Mutations in a minibinder against Gp71

Target, Gp71: MVFNSNPNRHARPKPAARRTSRVGRSVWRCLTMAVRITGEMNMDTVFAGDWLMSVCHGASHAAGWWNTPDGRDIADLIRNPASAVERMLAGALVAQKIALAHSELSEALEGHRKGLMDDHLPHRPMIEVELADAIIRIADLAGALNLDLGGAIAEKLAYNANRADHKPENRAKEGGKAY

Starting minibinder: MTKEERRDYREARKILRRIMEFRKRNGLTFDEALAIARNLERQGYLPVDFSEEEMKAIFAELAR

Structure prediction before any mutation:
């Protein structure tokens, strides 16, 4: 699918059979990193995204949102399900977290439509706070999944800047999207 | 070390230096910068993997 991660495109190249060691993985990642560092990605965006992810997930975890009342680590269950039942549960929990981010965006839309200020931070427009809440939830989930959120953002921005359908002249010519 | 390994070590240290510069510009703690470095190492951004102690030592050197 063009707009979803192409498994072959976004799948990290596996090391060739000749290099399975830590050194072999480091050489493979060095080649991948050279492409990322040579100017296609803004590394400050990578660092900032990773920092935000760590802040949001750290705060959520410290507040107990990733533990059951008896202390079981839900984030670990999602990353390392031990059974078919746990894989199903992990899938449902990730979907729940995504749905909660959707709910924040719905609140942002309502705040925008009604011109509301936030109930808890009344000096800020509701849309501003609800968009921040959505970002906090997204970053928290990305941290729980050990995703490279900052890197994905930086890479997608670089990709989008060079896509033919994002350039004004090509949007008119080649069936690129208006947005 | 081979010539390629020395190059990889230099490139890895450049990335760590950029993280430390980011830390200084944005007022992050050493622990926050270390977390960024460890996460990016896990994600394949460094051509050389470091132990936590090695990375802390490099950060201490770069902070001078």
């Amino acid at each position: 699918m063009v707009f979803n991660s192409n498994p072959n495109r976004h799948a990290r190249p596996k090391p060739a059979a000749r290099r399975t060691s830590r050194v072999g993985r480091s050489v493979w990642r060095c080649l991948t990193m050279a492409v990322r560092i040579t100017g296609e990605m803004n590394m400050d965006t990578v660092f900032a995204g990773d920092w935000l992810m760590s802040v949001c997930h750290g705060a959520s975890h410290a507040a107990g949102w990733w533990n059951t009342p008896d202390g079981r680590d839900i984030a670990d269950l999602i990353r390392n399900p031990a059974s078919a039942v746990e894989r199903m549960l992990a899938g449902a929990l990730v979907a729940q977290k995504i749905a909660l981010a959707h709910s924040e965006l719905s609140e942002a839309l309502e705040g925008h439509r009604k011109g509301l200020m936030d109930d808890h931070l009344p000096h800020r427009p509701m849309i501003e706070v609800e968009l921040a809440d959505a970002i906090i939830r997204i970053a928290d989930l990305a941290g729980a999944l050990n995703l490279d959120l900052g890197g994905a953002i930086a890479e997608k921005l670089a990709y989008n800047a060079n896509r033919a359908d994002h350039k004004p002249e090509n949007r008119a010519k080649e069936g690129g999207k208006a947005y | 070390m081979t010539k390629e390994e020395r190059r990889d070590y230099r490139e890895a240290r450049k990335i760590l230096r950029r993280i430390m510069e980011f830390r200084k510009r944005n007022g992050l703690t050493f622990d926050e910068a270390l977390a960024i470095a460890r996460n990016l190492e896990r994600q394949g951004y460094l051509p050389v993997d470091f132990s936590e102690e090695e990375m802390k030592a490099i950060f201490a050197e770069l902070a001078r």

All structures and effects on binding described here are computer predictions, not measurements.

1. With glycine in place of Leu28 and tyrosine in place of Leu46, the binder is predicted to roughly match the reference (the best design so far, here the starting one). Glycine gives up most of leucine's contact with target Trp51, and tyrosine finds no lasting partner. The binder shifts, and its Glu32 gains a hydrogen bond to Trp51, perhaps compensating. Neither mutation is kept.

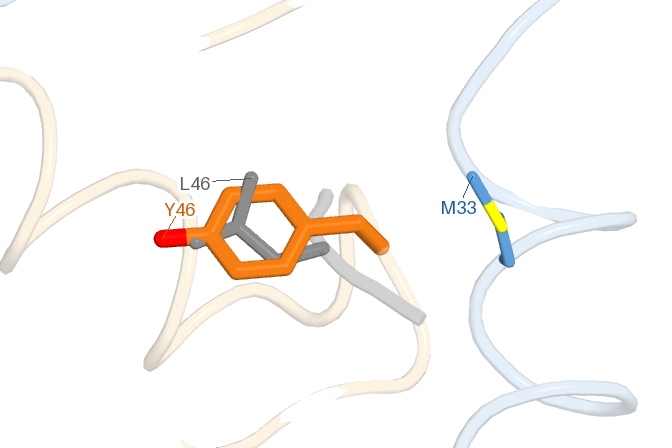
Tyrosine in place of Leu46 near target Met33, with the old side chain gray, the new orange and target residues blue. Dashes in these pictures mark polar contacts in a single prediction; the text goes by what most predictions agree on, which may be fewer bonds.

2. If the binder takes leucine in place of Ile15 and serine in place of Phe22, its complex is expected to form far less readily. No reliable pose emerges. Binder Ile15 only grazes target Met33, whereas Phe22 lies against target Asp44, Phe47, Ala48 and Trp51. Small, polar serine cannot cover that largely nonpolar patch and is the likelier cause.

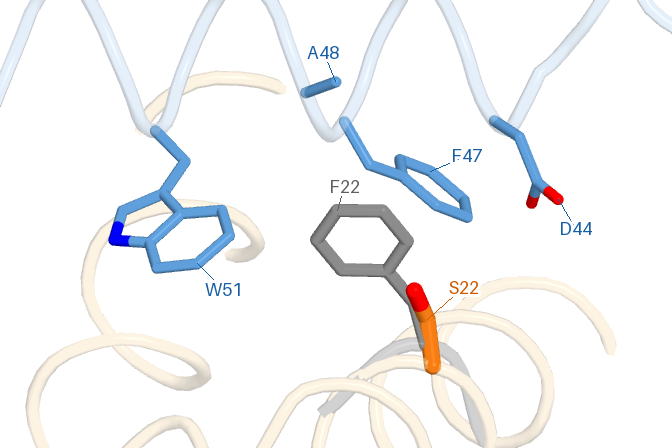
Serine in place of Phe22, overlaid on the reference pose beside target Phe47 and Trp51.

3. Applied to the reference, asparagine in place of Gln43 and arginine in place of Tyr45 favor predicted binding. The shorter amide keeps the hydrogen bond to the backbone of target Asn146. Arginine trades tyrosine's packing and its hydrogen bond to target Asp148 for a salt bridge with that residue and a backbone hydrogen bond with target Arg36. Charge pairing plausibly helps, although the mutations are not tested separately. This mutant becomes the reference.

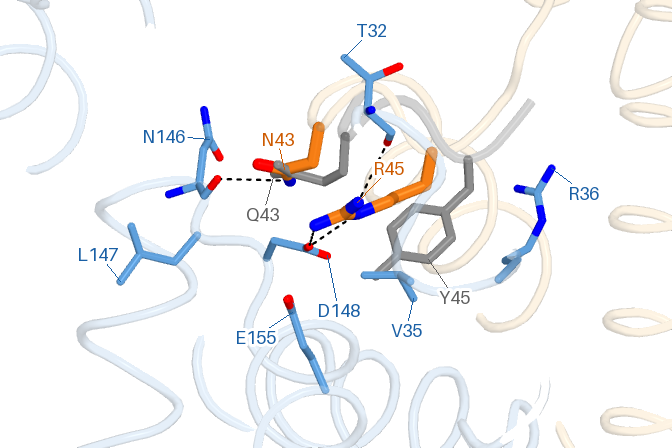
Arginine in place of Tyr45 and asparagine in place of Gln43, with target Arg36, Asn146 and Asp148.

4. With lysines in place of Glu11 and Glu32, the mutant's predicted affinity is far lower than that of the reference. No dependable placement is found. Binder Glu32 rests on target Trp51 in the reference, while Glu11 has no stable contact. Two charge reversals may suit an arginine-rich target poorly, but their effects cannot be separated.

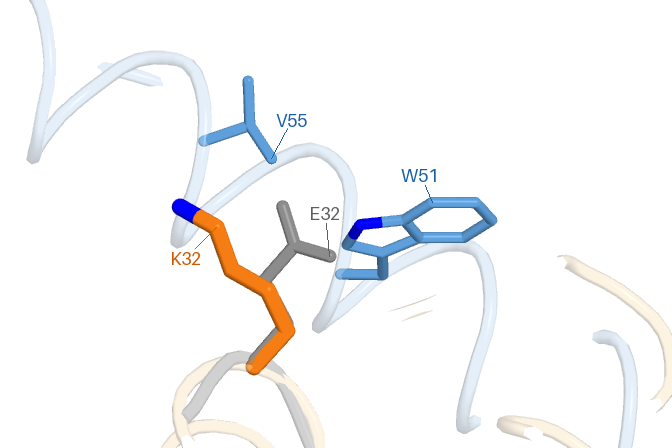
Lysine in place of Glu32, overlaid on the reference pose near target Trp51 and Val55.

5. With alanine in place of Arg18, methionine in place of Leu28 and isoleucine in place of Leu46, the binder is predicted to outperform the reference. Alanine keeps the contact with target Phe47 but loses target Met43, methionine takes over the packing against target Trp51, and position 46 stays unengaged. As the pose adjusts, binder Glu32 gains a hydrogen bond to Trp51. A compact side chain and a flexible one may seat better against these rings. All three mutations pass into the new reference.

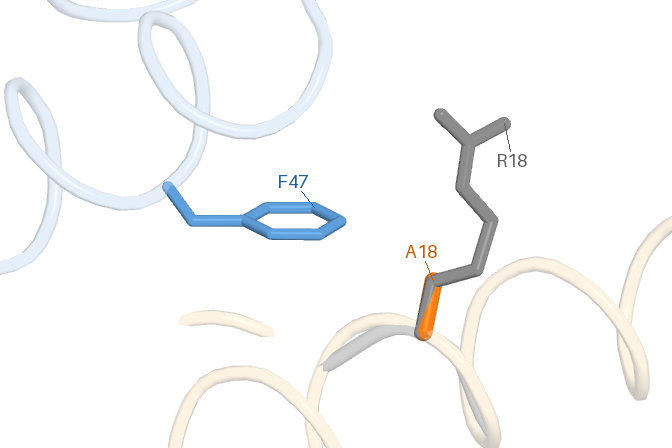
Alanine in place of Arg18 beside target Phe47, with the old binder overlaid on the new pose.

6. If the binder takes alanine in place of Met28, glutamine in place of Glu32 and lysine in place of Glu41, the complex is expected to form less readily. Alanine and glutamine both still touch target Trp51, and the hydrogen bond survives. The clearest loss is the salt bridge from binder Glu41 to target Arg25, which a positive lysine cannot make, though a smaller side chain at 28 may also contribute.

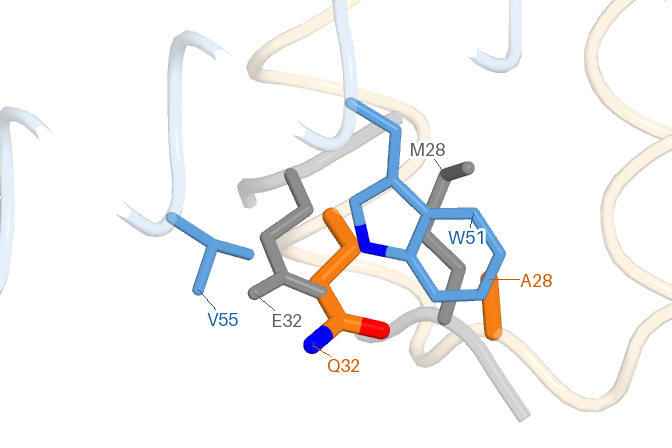
Glutamine in place of Glu32 and alanine in place of Met28, with target Trp51 and Val55.

7. Applied to the reference, leucine in place of Met28 and lysine in place of Asn43 strongly disfavor predicted binding. The model cannot settle on a pose. Earlier designs dock with leucine at 28, so suspicion falls on the lysine, whose long, charged chain may be unable to reproduce asparagine's hydrogen bond to the backbone of target Asn146.

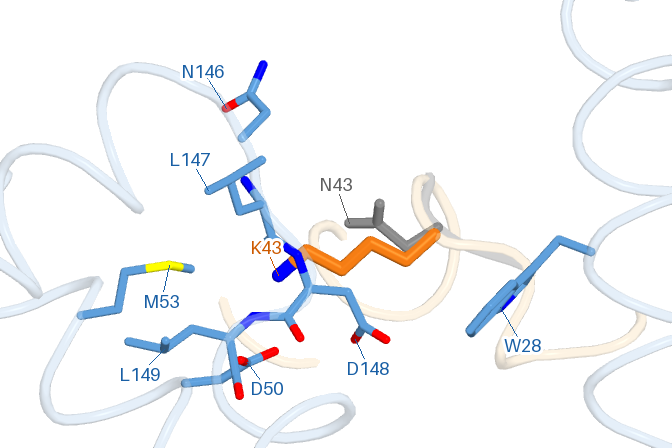
Lysine in place of Asn43, overlaid on the reference pose near target Asn146, Leu147 and Asp148.

8. With arginine in place of Glu21, glutamate in place of Lys24 and glutamate in place of Ser51, the computed affinity is about the same as that of the reference. None of these binder positions holds a lasting contact before or after, which fits the indifference to their charges. The reference stands.

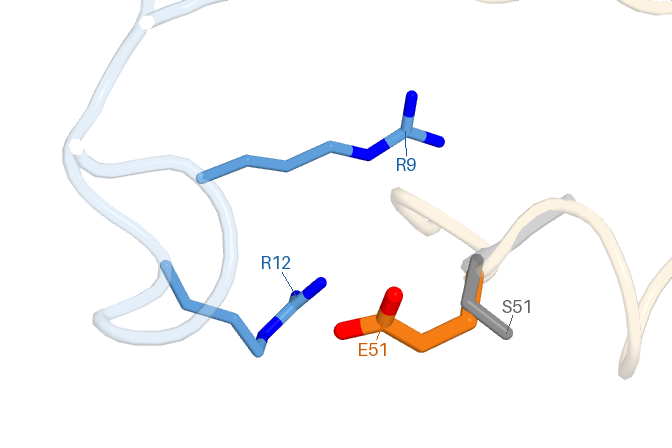
Glutamate in place of Ser51, with target Arg9 and Arg12 and the old binder overlaid on the new pose.

9. With valine in place of Ile19 and methionine in place of Phe22, the binder is predicted to fall far short of the reference. Its placement becomes uncertain. Both original residues press on target Phe47, and Phe22 also meets target Trp51. The replacements are hydrophobic but smaller, suggesting that this patch needs a matching shape as well as nonpolar surface.

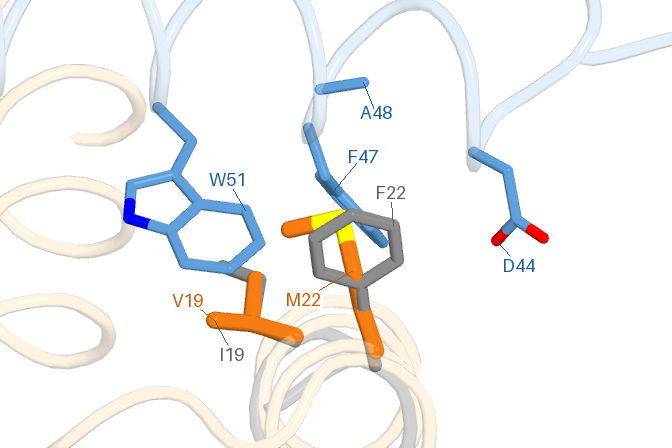
Methionine in place of Phe22 and valine in place of Ile19, overlaid on the reference pose beside target Phe47 and Trp51.

10. If the binder takes tyrosine in place of Phe22 and glutamine in place of Asn43, the complex is expected to form far less readily. Both residues keep their partners, so their own contacts do not explain the drop. The added hydroxyl or longer amide may displace the binder, whose Asn39 loses a hydrogen bond to the backbone of target Leu147 and whose Arg45 loses a salt bridge to target Glu155.

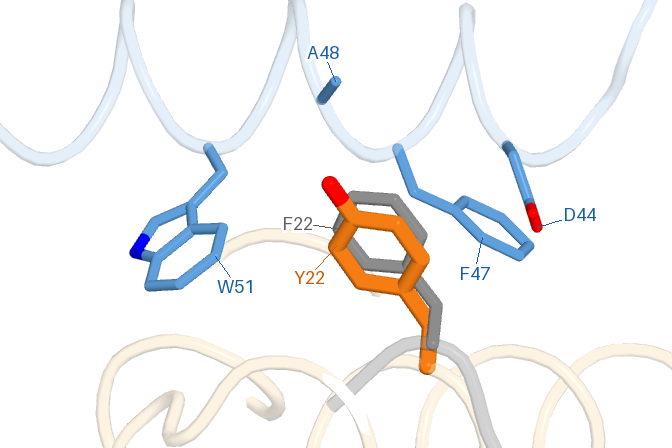
Tyrosine in place of Phe22, with target Asp44, Phe47, Ala48 and Trp51.

11. Applied to the reference, lysine in place of Arg23 and glutamate in place of Ser51 favor predicted binding. The pose moves, but neither position engages the target steadily, so contacts leave the gain unexplained. Glu51 also appears in the neutral eighth mutant and cannot simply be credited. Both mutations are carried forward in the new reference.

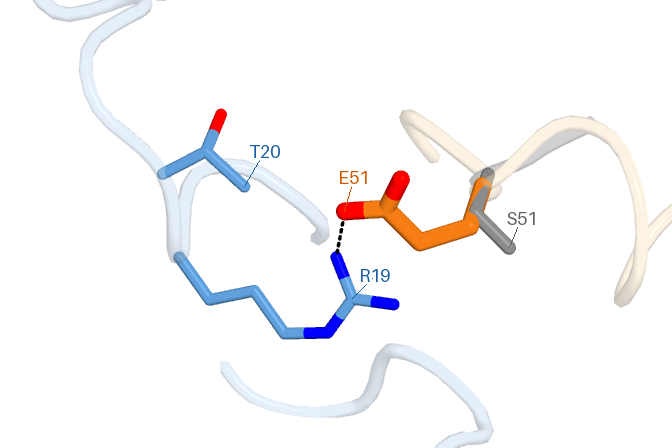
Glutamate in place of Ser51, with target Arg19 and Thr20 and the old binder overlaid on the new pose.

12. With tyrosines in place of Ile19 and Asp49, the predicted affinity is far lower than that of the reference. No credible complex is obtained. A bulky ring at 19 may crowd target Phe47, where isoleucine fits, and a neutral one at 49 cannot keep aspartate's salt bridge to target Arg25. Either could be responsible.

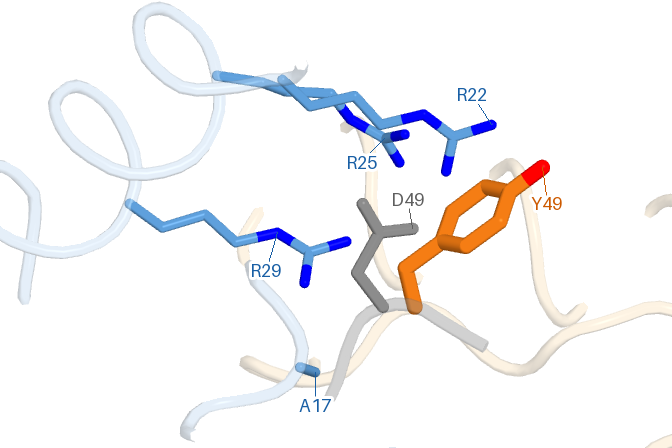
Tyrosine in place of Asp49, overlaid on the reference pose near target Arg22, Arg25 and Arg29.

13. With asparagine in place of Ile36 and glutamine in place of Arg42, the binder is predicted to underperform the reference by a wide margin. Asparagine forms a hydrogen bond to the backbone of target Phe47 but abandons isoleucine's packing on that residue, Asp50 and Trp51, probably a poor trade. Glutamine still touches target Asn146 but loses arginine's hydrogen bond. Salt bridges from binder Asp8 and Glu11 to target Arg36 also disappear.

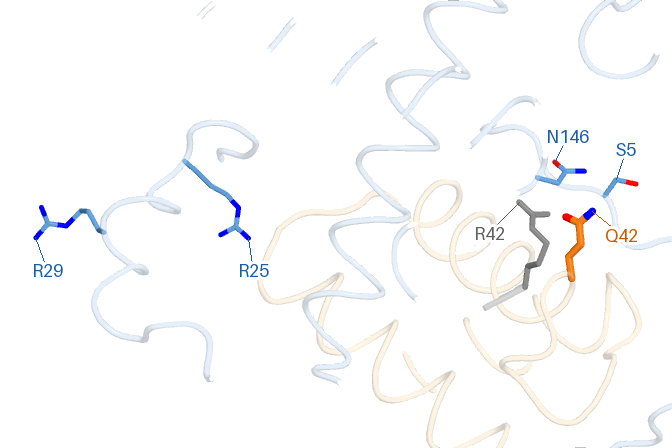
Glutamine in place of Arg42, with target Arg25, Arg29 and Asn146.

14. If the binder takes threonine in place of Arg7 and valine in place of Ala18, the complex is expected to form far less readily. Position 7 stays unengaged and valine still meets target Phe47, but binder Arg45 loses its hydrogen bonds to the backbone of target Val35 and Arg36. Earlier designs accommodate arginine at 18, so size alone is an unlikely cause. Both new residues are beta-branched and may unsettle the first helix.

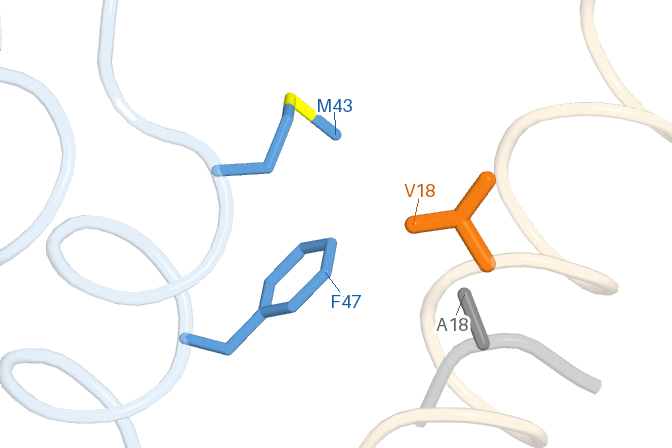
Valine in place of Ala18, with target Met43 and Phe47.

15. Applied to the reference, methionine in place of Arg13 and phenylalanine in place of Met28 strongly disfavor predicted binding. The mutant has no well-defined pose. Binder Arg13 has no regular partner, while Met28 lies on target Trp51, where a rigid ring may be harder to fit than an aliphatic chain. An effect of position 13 on the fold remains possible.

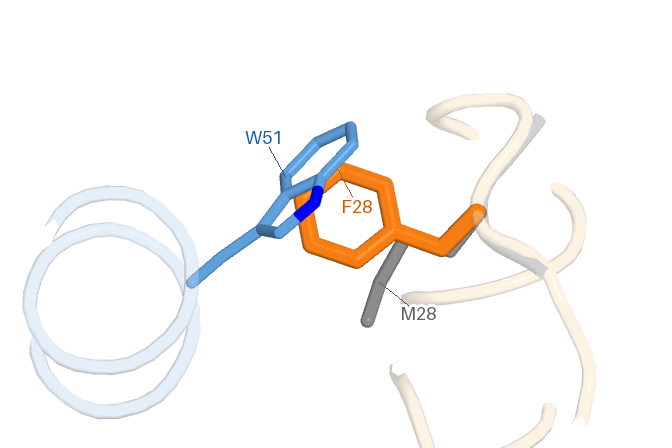
Phenylalanine in place of Met28, overlaid on the reference pose beside target Trp51.

16. With aspartate in place of Gly44 and glutamine in place of Asp49, the computed affinity is lower than that of the reference. Where glycine only brushes the target, aspartate gains a salt bridge to target Arg22, but glutamine forfeits the one to target Arg25. Binder Asp8 also parts from target Arg36. The new pair apparently does not repay these losses, and the loop may need glycine's flexibility.

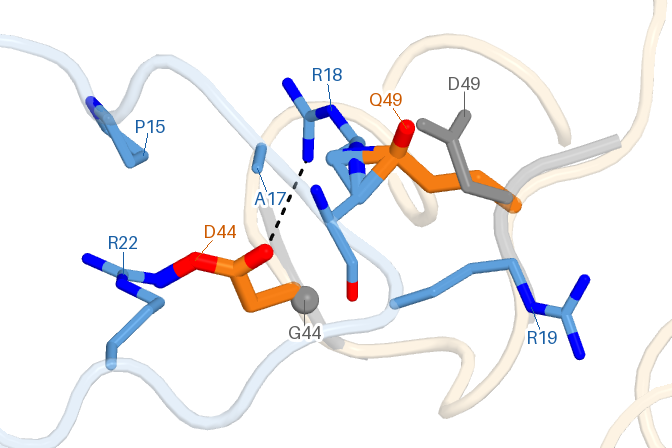
Glutamine in place of Asp49 and aspartate in place of Gly44 near target Arg18 and Arg22, with the old binder overlaid on the new pose.

17. With leucine in place of Met28 and tyrosine in place of Arg45, the binder is predicted to do far worse than the reference. Both mutations restore starting residues. Leucine still lies on target Trp51, although binder Glu32 loses its hydrogen bond there. Tyrosine contacts only target Asp148, whereas arginine forms salt bridges with both Asp148 and Glu155 and hydrogen bonds to the backbone of target Val35 and Arg36. Losing that network is the likelier cause.

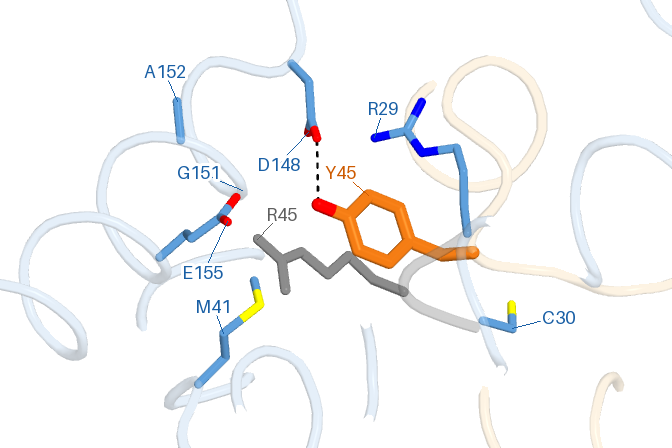
Tyrosine in place of Arg45, with target Asp148, Gly151 and Glu155.

The best design is the eleventh mutant, predicted to bind far better than the starting one: MTKEERRDYREARKILRAIMEFKKRNGMTFDEALAIARNLERNGRIPVDFEEEEMKAIFAELAR

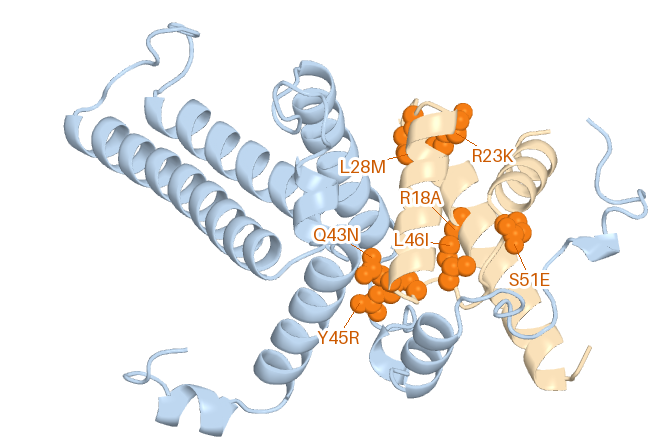
The final complex, with the target pale blue, the binder pale orange and side chains that differ from the start as orange spheres.

The predictions favor a closely fitted nonpolar cover for target Phe47 and Trp51, with phenylalanine at binder position 22, isoleucines at 19 and 36, alanine at 18 and methionine at 28, bordered by a hydrogen bond from binder Glu32. At the polar site they favor arginine at 45 for target Asp148 and Glu155, a short amide at 43 and arginine at 42 for target Asn146, and asparagine at 39 for target Asp50 and the Leu147 backbone. Acidic side chains at binder positions 8, 11 and 49 pair with target Arg36 and Arg25.

Because every mutant combines mutations, these preferences are inferences. The predictions argue against shrinking, enlarging or adding polarity to the core residues at 19, 22 and 36, placing beta-branched residues at 7 and 18, and removing or reversing the charges that pair with the target.